The target was a YgiT-type zinc finger domain-containing protein from Cyanophyceae.

Target sequence: MLPISQCIICSGNLKEQKLTEIVRGAGNTATLTVEALVCQKCGERYYHADVVRKLEEIKAKLERQDTDDFVLVGQSFSVN

Starting nanobody, numbered sequentially along the chain: QVQLQESGGGLVQAGGSLRLSCAASGNTSNIYFMGWYRQAPGKERELVAGIFSGGSTKYADSVKGRFTISRDNAKNTVYLQMNSLKPEDTAVYYCAVASLSRSLGGRNTIYWGQGTQVTVSS

Backbone model:
Amino acid sequence: MLPISQCIICSGNLKEQKLTEIVRGAGNTATLTVEALVCQKCGERYYHADVVRKLEEIKAKLERQDTDDFVLVGQSFSVN
Amino acid sequence: QVQLQESGGGLVQAGGSLRLSCAASGNTSNIYFMGWYRQAPGKERELVAGIFSGGSTKYADSVKGRFTISRDNAKNTVYLQMNSLKPEDTAVYYCAVASLSRSLGGRNTIYWGQGTQVTVSS
């Protein structure tokens, strides 16, 4: 992640943080830890292009149900 | 994804001018900010100038009145006109583009150019 110190939107201070992100596709979800810059004032999150590419790949895997290399961690239920 | 092609750097005498260009290609429909940052050796990368999709601009105090940012929307290209250059403007200048990822619910992505050297001799 290239170092910038000010939020593009609000000029607040940015801090590099590890975040748990959720990606959804075809009724399933996957989670992973990524690095992002997080504005300490407004909370905006800025991702490097390689992180976004990884998240998009995971979403595509979920959409085509290619999850053999993912670890099952729980269940979700629909409520009528 | 967005690819950036920078041009226009080089060596110039103090008081001179340079014009930097940065063309964005690829998935450009959700770009909301294009701008220039610079980094001198041993220093943090700092905003020089930026332009938002609505037309508003930002400038570092140290370049106001000397630098002008502009954008050609049809070409997705941002320009930085640098006049009255000073030795302290010497740095690597990076094009930066911020875009919202539609496929990922509007996640905010920063793309960076490779950088172009600007050297201002006294």
């Amino acid at each position: 992640m290239l170092p910038i110190s000010q939020c593009i939107i609000c000029s607040g201070n940015l801090k590099e943080q590890k975040l748990t992100e959720i990606v959804r596709g075809a009724g399933n979800t996957a989670t992973l830890t990524v690095e992002a810059l997080v504005c300490q004032k407004c909370g905006e999150r800025y991702y490097h292009a390689d992180v976004v590419r990884k998240l998009e790949e995971i979403k595509a895997k979920l959409e085509r149900q290619d999850t053999d290399d993912f670890v099952l961690v729980g269940q979700s239920f629909s409520v009528n | 994804q967005v690819q950036l092609q920078e041009s226009g750097g080089g060596l110039v005498q103090a008081g001179g001018s340079l014009r930097l260009s940065c063309a964005a290609s690829g998935n450009t429909s959700n770009i909301y900010f294009m701008g220039w940052y610079r980094q001198a050796p041993g220093k943090e990368r700092e905003l020089v100038a930026g332009i938002f999709s609505g037309g508003s601009t930002k400038y570092a105090d140290s370049v106001k009145g000397r630098f002008t940012i502009s954008r050609d929307n049809a070409k997705n290209t941002v320009y930085l006109q640098m006049n009255s250059l000073k030795p302290e403007d010497t740095a690597v200048y990076y094009c930066a583009v911020a875009s919202l990822s539609r496929s990922l619910g509007g996640r905010n992505t920063i793309y960076w150019g490779q950088g172009t050297q600007v050297t201002v001799s006294s």

All structures and binding outcomes here were predicted computationally, and none was measured.

The first variant, p.Phe52Tyr + p.Ile110Leu, ranked better than the starting design and became the running best. In CDR2, Tyr52 kept the contact with target Ile8 and added a hydrogen bond to its backbone, which the new hydroxyl could supply. In CDR3, Leu110 gave up target Ile8, stayed against target Tyr46, and extended its backbone hydrogen bonding from target Tyr47 to include Ala49. Either substitution could have produced the gain, and both were carried forward.

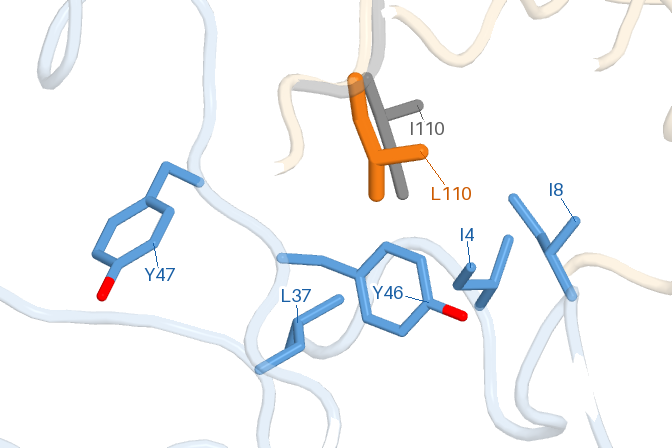
The p.Ile110Leu substitution near target Ile8, Tyr46 and Tyr47, with the old side chain gray, the new one orange and target residues blue. These views use one predicted model apiece and draw its polar contacts as dashes; the text follows the consensus of the predictions, so the two can differ.

Predicted binding was reduced by p.Leu110Met, so leucine stayed. Methionine still lay against target Tyr46 and paired with the Tyr47 backbone, but the backbone bond to target Ala49 disappeared. New contacts from binder Tyr32 and Tyr37 to target Ile8, and from Tyr37 to the backbone of target Gln6, did not compensate. The flexible, unbranched side chain may have held this part of CDR3 less precisely.

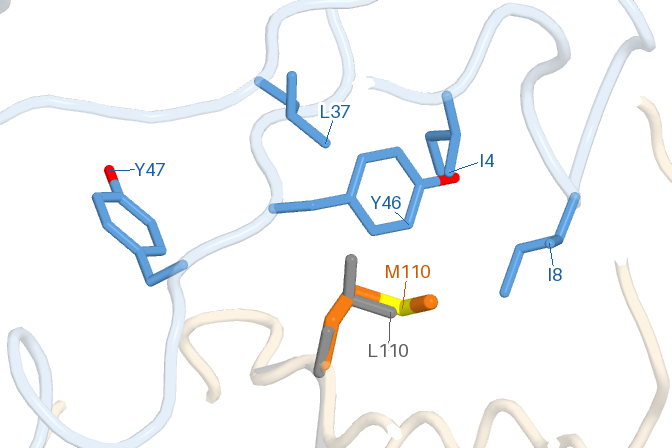
The p.Leu110Met substitution among target Ile4, Ile8, Leu37, Tyr46 and Tyr47.

The CDR3 variant p.Thr109Val was a better predicted binder and became the running best. Threonine had touched target Ala49 and Val52, whereas valine touched only Val52, and binder Arg107 also lost contact with target Leu55. Valine has nearly the shape of threonine, with a methyl in place of the hydroxyl. The gain therefore probably came from a better chemical match to this nonpolar part of the target helix.

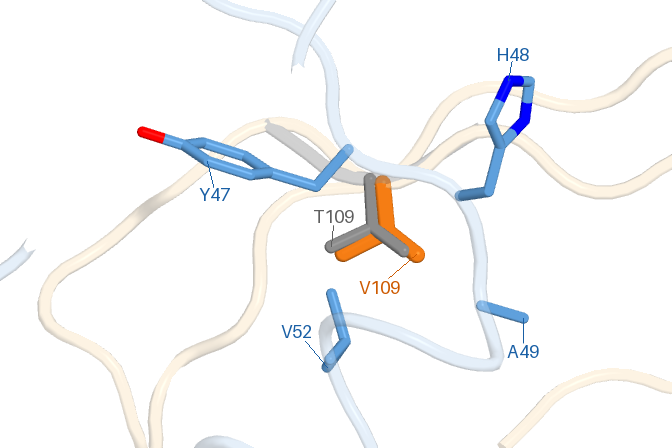
The p.Thr109Val substitution beside target Tyr47, His48, Ala49 and Val52.

With p.Tyr32Phe in CDR1, predicted binding was essentially unchanged. Tyrosine had only grazed target Ile8 and Tyr46, while phenylalanine settled against target Ile9. The new contact brought no clear benefit, and the hydroxyl appeared dispensable in this design. The running best kept Tyr32.

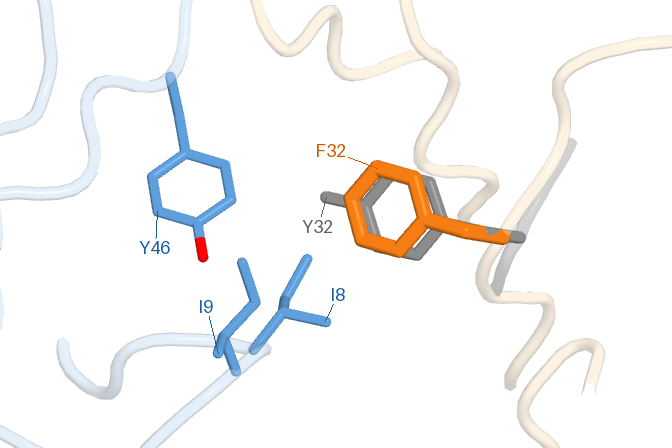
The p.Tyr32Phe substitution with target Ile8, Ile9 and Tyr46.

The neighboring substitution p.Phe33Trp ranked about level with the running best and was not adopted. Both rings rested on target Ile8. In the framework, binder Gln1 gained a hydrogen bond to the backbone of target Ala49, and binder Glu44 met target Ser5. The site seemed to have room for a larger aromatic side chain without rewarding its extra surface.

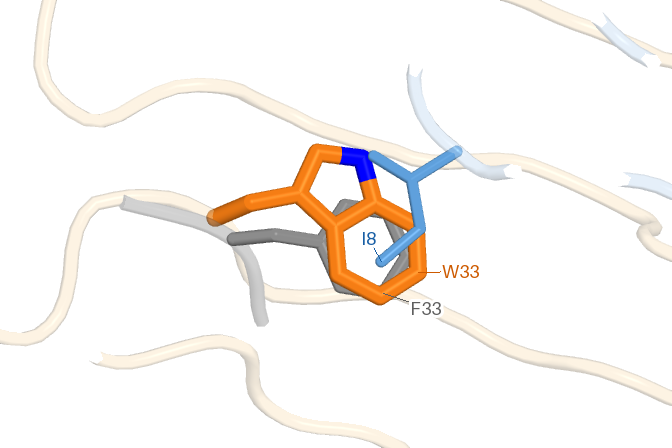
The p.Phe33Trp substitution next to target Ile8.

Combining p.Phe33Met + p.Leu104Phe gave a much poorer predicted binder, and neither was kept. Met33 still reached target Ile8, and Phe104 in CDR3 touched target Val52, Leu55 and Glu56, as leucine had. Binder Ser103 lost a backbone hydrogen bond to target Lys59, while binder Asn108 and Leu110 gained contacts with target Glu44 and Ile8, respectively. A rigid ring may have fitted the helix badly, or methionine may have been a poor replacement for an aromatic residue. The contacts did not settle which mattered.

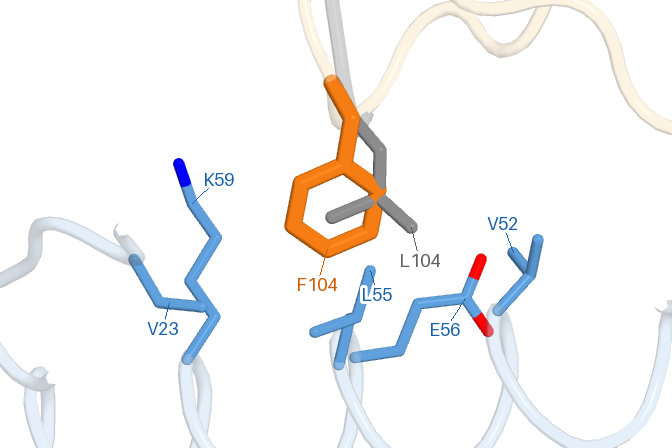
The p.Leu104Phe substitution among target Val23, Val52, Leu55, Glu56 and Lys59.

The CDR3 substitution p.Tyr111Phe left predicted binding about the same. Either ring lay against target Ala49, which suggested that the ring made the contact and the hydroxyl added little. Tyr111 remained in the running best.

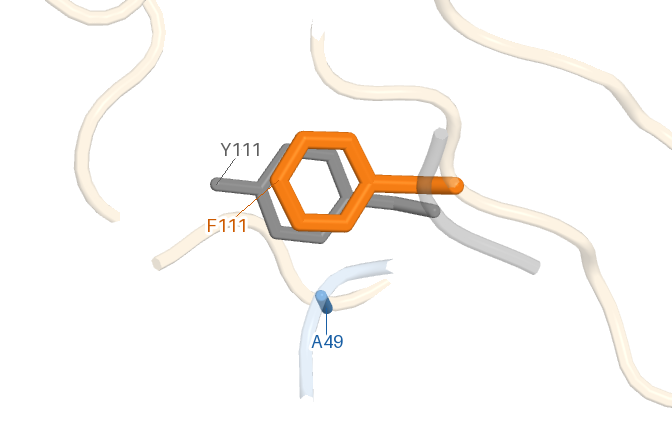
The p.Tyr111Phe substitution beside target Ala49.

Also in CDR3, p.Gly106Leu was expected to enhance affinity, and it was carried forward. Glycine had made no stable contact with the target, whereas leucine reached target Tyr47. Covering that aromatic residue with a nonpolar side chain was a plausible source of the gain, although the wider interface shifted too. Binder Arg107 formed a salt bridge with target Glu44, binder Tyr32 met target Ile9, and binder Gln1 gained a hydrogen bond to target Glu56. Meanwhile, binder Ser103 lost its bonds to target Glu56 and Lys59, and binder Leu104 lost contact with target Val52.

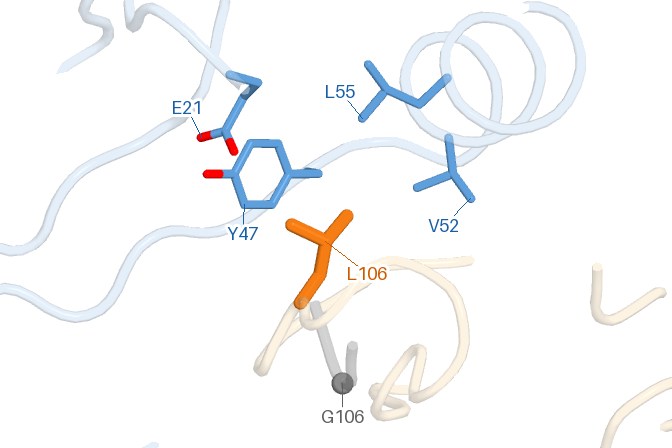
The p.Gly106Leu substitution with target Glu21, Tyr47, Val52 and Leu55.

At the same position, p.Leu106Arg ranked worse than the new running best, and leucine was retained. Arginine lost the contact with target Tyr47 and found no lasting partner. Several earlier features returned: binder Arg107 switched from target Glu44 to Glu21, binder Ser103 and Leu104 regained target Glu56 and Val52, respectively, and binder Tyr32 left target Ile9. Together with the glycine result, this suggested that bulk alone was insufficient and that the nonpolar contact mattered.

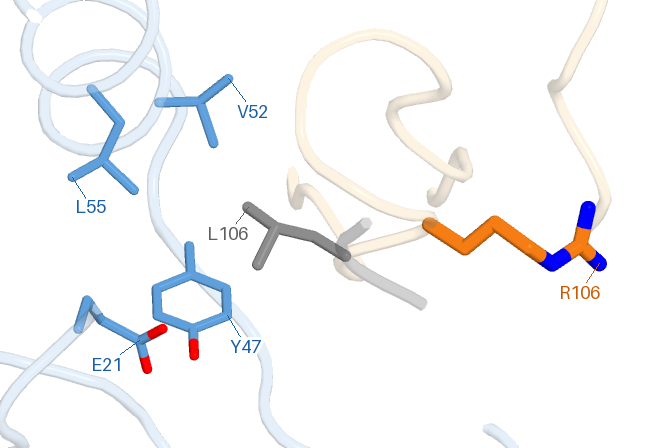
The p.Leu106Arg substitution with target Glu21, Tyr47, Val52 and Leu55.

The substitution p.Arg107Lys was expected to reduce affinity and was dropped. In place of arginine's salt bridge to target Glu44, lysine paired with target Glu21 and leaned on target Tyr47 and Leu55. Framework contacts rearranged around target Pro3, Ser5 and Gln6, while binder Gln1 and Tyr32 lost target Glu56 and Ile9, respectively. A positive charge was apparently not enough at this CDR3 position. Arginine's longer reach and broad guanidinium group may have suited target Glu44 better.

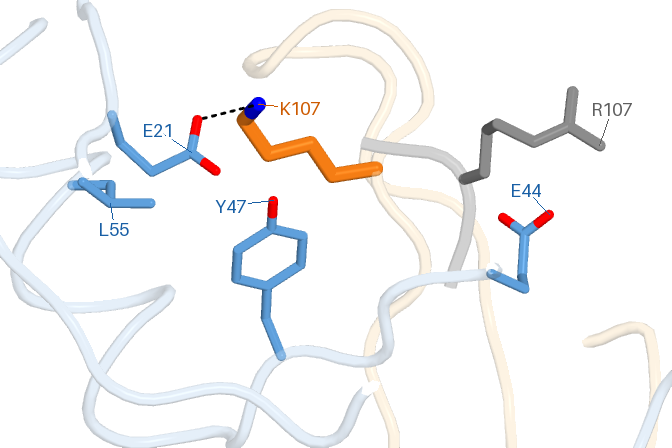
The p.Arg107Lys substitution among target Glu21, Glu44, Tyr47 and Leu55.

With p.Val109Leu, predicted binding was sharply reduced, so valine stayed. Leucine touched target Val52 just as valine had, while binder Ser103 gained a contact with target Lys59 and binder Tyr32 lost target Ile9. These changes did not readily explain so large a drop. Considering threonine, valine and leucine together, the site appeared to prefer a side chain that was both nonpolar and compact, perhaps with its branch close to the backbone.

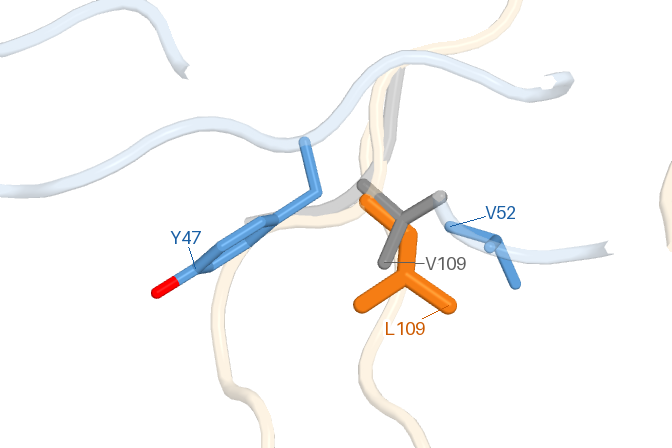
The p.Val109Leu substitution beside target Tyr47 and Val52.

The variant p.Arg107Ile + p.Leu110Phe ranked far worse and was set aside. Ile107 touched target Tyr47 but could not make the salt bridge to target Glu44. Phe110 kept target Tyr46, exchanged target Leu2 and Ile4 for contacts with Leu37, Tyr47 and His48, and lost the backbone bond to target Ala49. Binder Val109 gained a contact with that alanine, but binder Leu106 and Tyr32 lost target Tyr47 and Ile9, respectively. The missing charge, the bulkier ring or both could have disturbed the fit of CDR3.

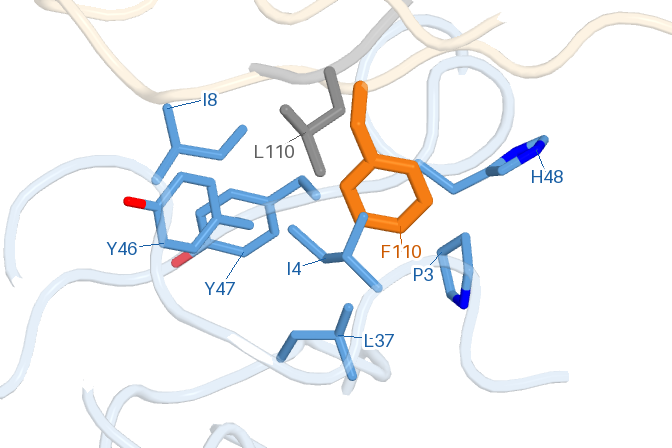
The p.Leu110Phe substitution among target Ile4, Leu37, Tyr46, Tyr47 and His48.

In CDR2, p.Lys58His produced a poorer predicted binder, and lysine was kept. Lys58 had donated a hydrogen bond to target Ser11, whereas histidine made no consistent contact. Binder Tyr32 also came away from target Ile9. The shorter, stiffer histidine was probably unable to span the distance to the serine in this target loop.

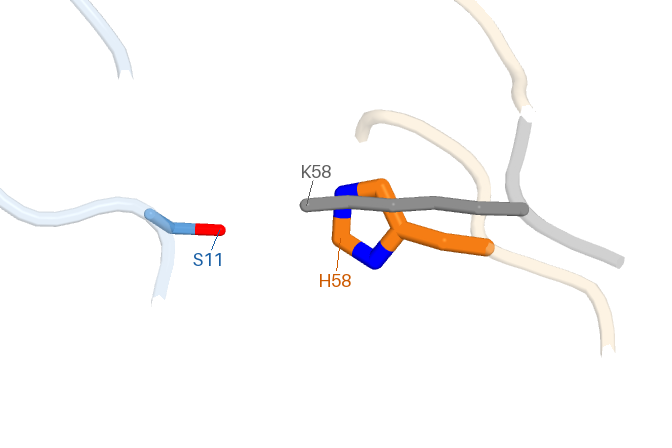
The p.Lys58His substitution near target Ser11.

Predicted binding was effectively unchanged by p.Phe33Tyr, which was not carried forward. Tyrosine preserved the ring's contact with target Ile8, as tryptophan had earlier. Binder Lys58 lost its hydrogen bond to target Ser11 without an evident penalty, a reason for caution in blaming the histidine result on that bond alone.

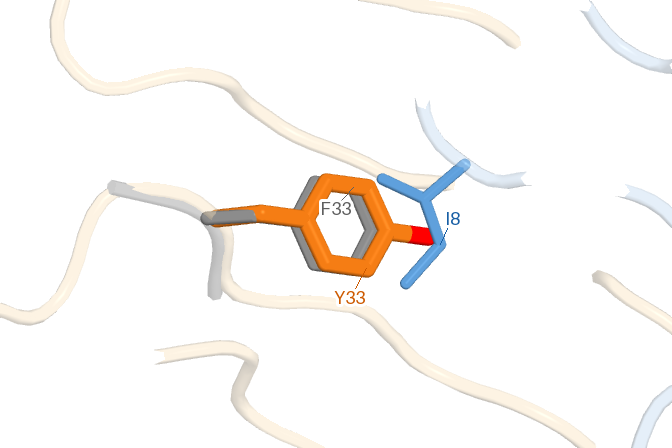
The p.Phe33Tyr substitution next to target Ile8.

The CDR1 substitution p.Tyr32Ile was expected to reduce affinity greatly and was discarded. Tyrosine had rested against target Ile9, but isoleucine did not stay in touch with the target. Since phenylalanine had been tolerated in an earlier design, the aromatic ring seemed to be the useful feature. It may have provided reach toward the target or supported the binder's own loops.

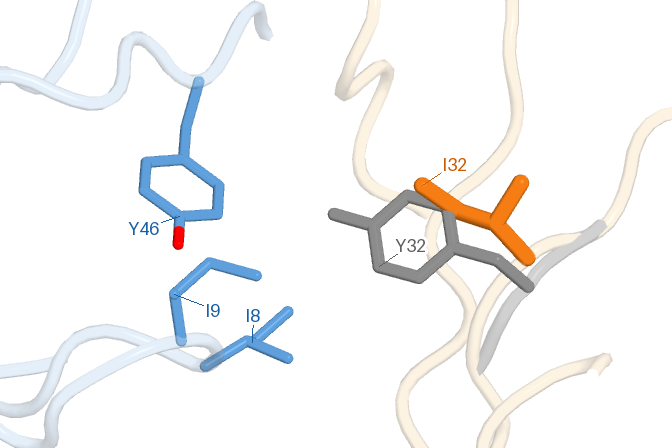
The p.Tyr32Ile substitution with target Ile8, Ile9 and Tyr46.

The variant p.Tyr111Pro ranked much worse than the running best and was not kept. Tyrosine had lain against target Ala49, but the proline variant could not be placed reliably on the target, so its contacts could not be interpreted. Proline removes the aromatic ring, restricts the backbone and lacks an amide hydrogen. It may have distorted the adjoining stretch, where binder Leu110 bonded to the target backbone.

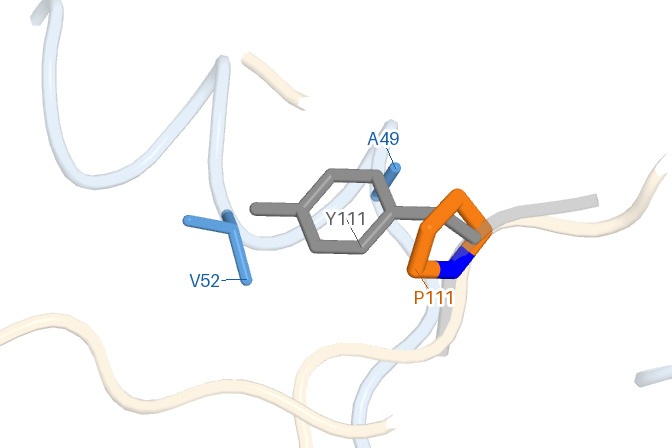
The p.Tyr111Pro substitution with target Ala49 and Val52.

The best design overall carried p.Phe52Tyr + p.Gly106Leu + p.Thr109Val + p.Ile110Leu. It ranked far better than the starting nanobody, and its interface was predicted with confidence.

Final sequence: QVQLQESGGGLVQAGGSLRLSCAASGNTSNIYFMGWYRQAPGKERELVAGIYSGGSTKYADSVKGRFTISRDNAKNTVYLQMNSLKPEDTAVYYCAVASLSRSLGLRNVLYWGQGTQVTVSS

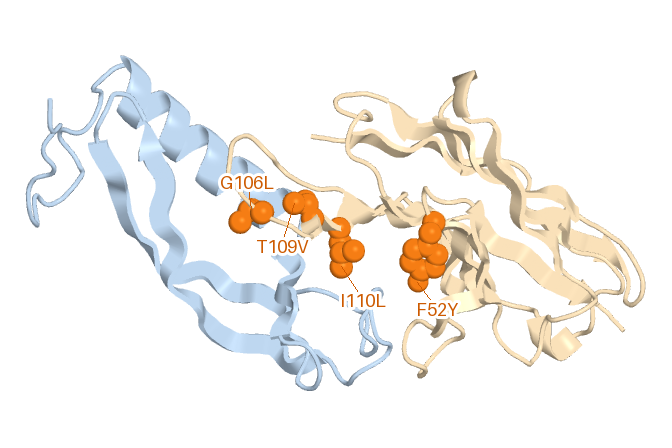
The whole final complex, with the target pale blue, the binder pale orange and the side chains that differ from the start shown as orange spheres.

The predictions favored a binder whose CDR3 ran along the target strand around Tyr46 and Tyr47, held by backbone hydrogen bonds from binder Asn108 and Leu110. Around that pairing they favored nonpolar side chains of particular sizes: leucine at 106 against target Tyr47, compact valine at 109 against target Val52, and leucine at 110 against target Leu2, Ile4 and Tyr46. Arginine was preferred at 107, where it paired with target Glu44. Binder Leu104 covered Leu55 and Glu56 on the target helix, although it was never varied alone.

At the target's Ile8 and Ile9 loop, the favored design had aromatic residues at binder positions 32, 33 and 52, with Tyr52 also bonding to the target backbone and a long lysine at 58 reaching target Ser11. Framework Tyr37, Arg45 and Trp112 covered the target's Pro3 and Ile4, and a ring at 111 lay on target Ala49. The aromatic exchanges tried at 32, 33 and 111 made little difference.

The predictions argued most strongly against isoleucine at 32, leucine at 109 and proline at 111, and against the pairs Met33 with Phe104 and Ile107 with Phe110. They also disfavored histidine at 58, arginine at 106, lysine at 107 and methionine at 110. Across positions 107 to 110, even chemically similar replacements changed predicted binding, so side-chain shape appeared to matter alongside charge and hydrophobicity.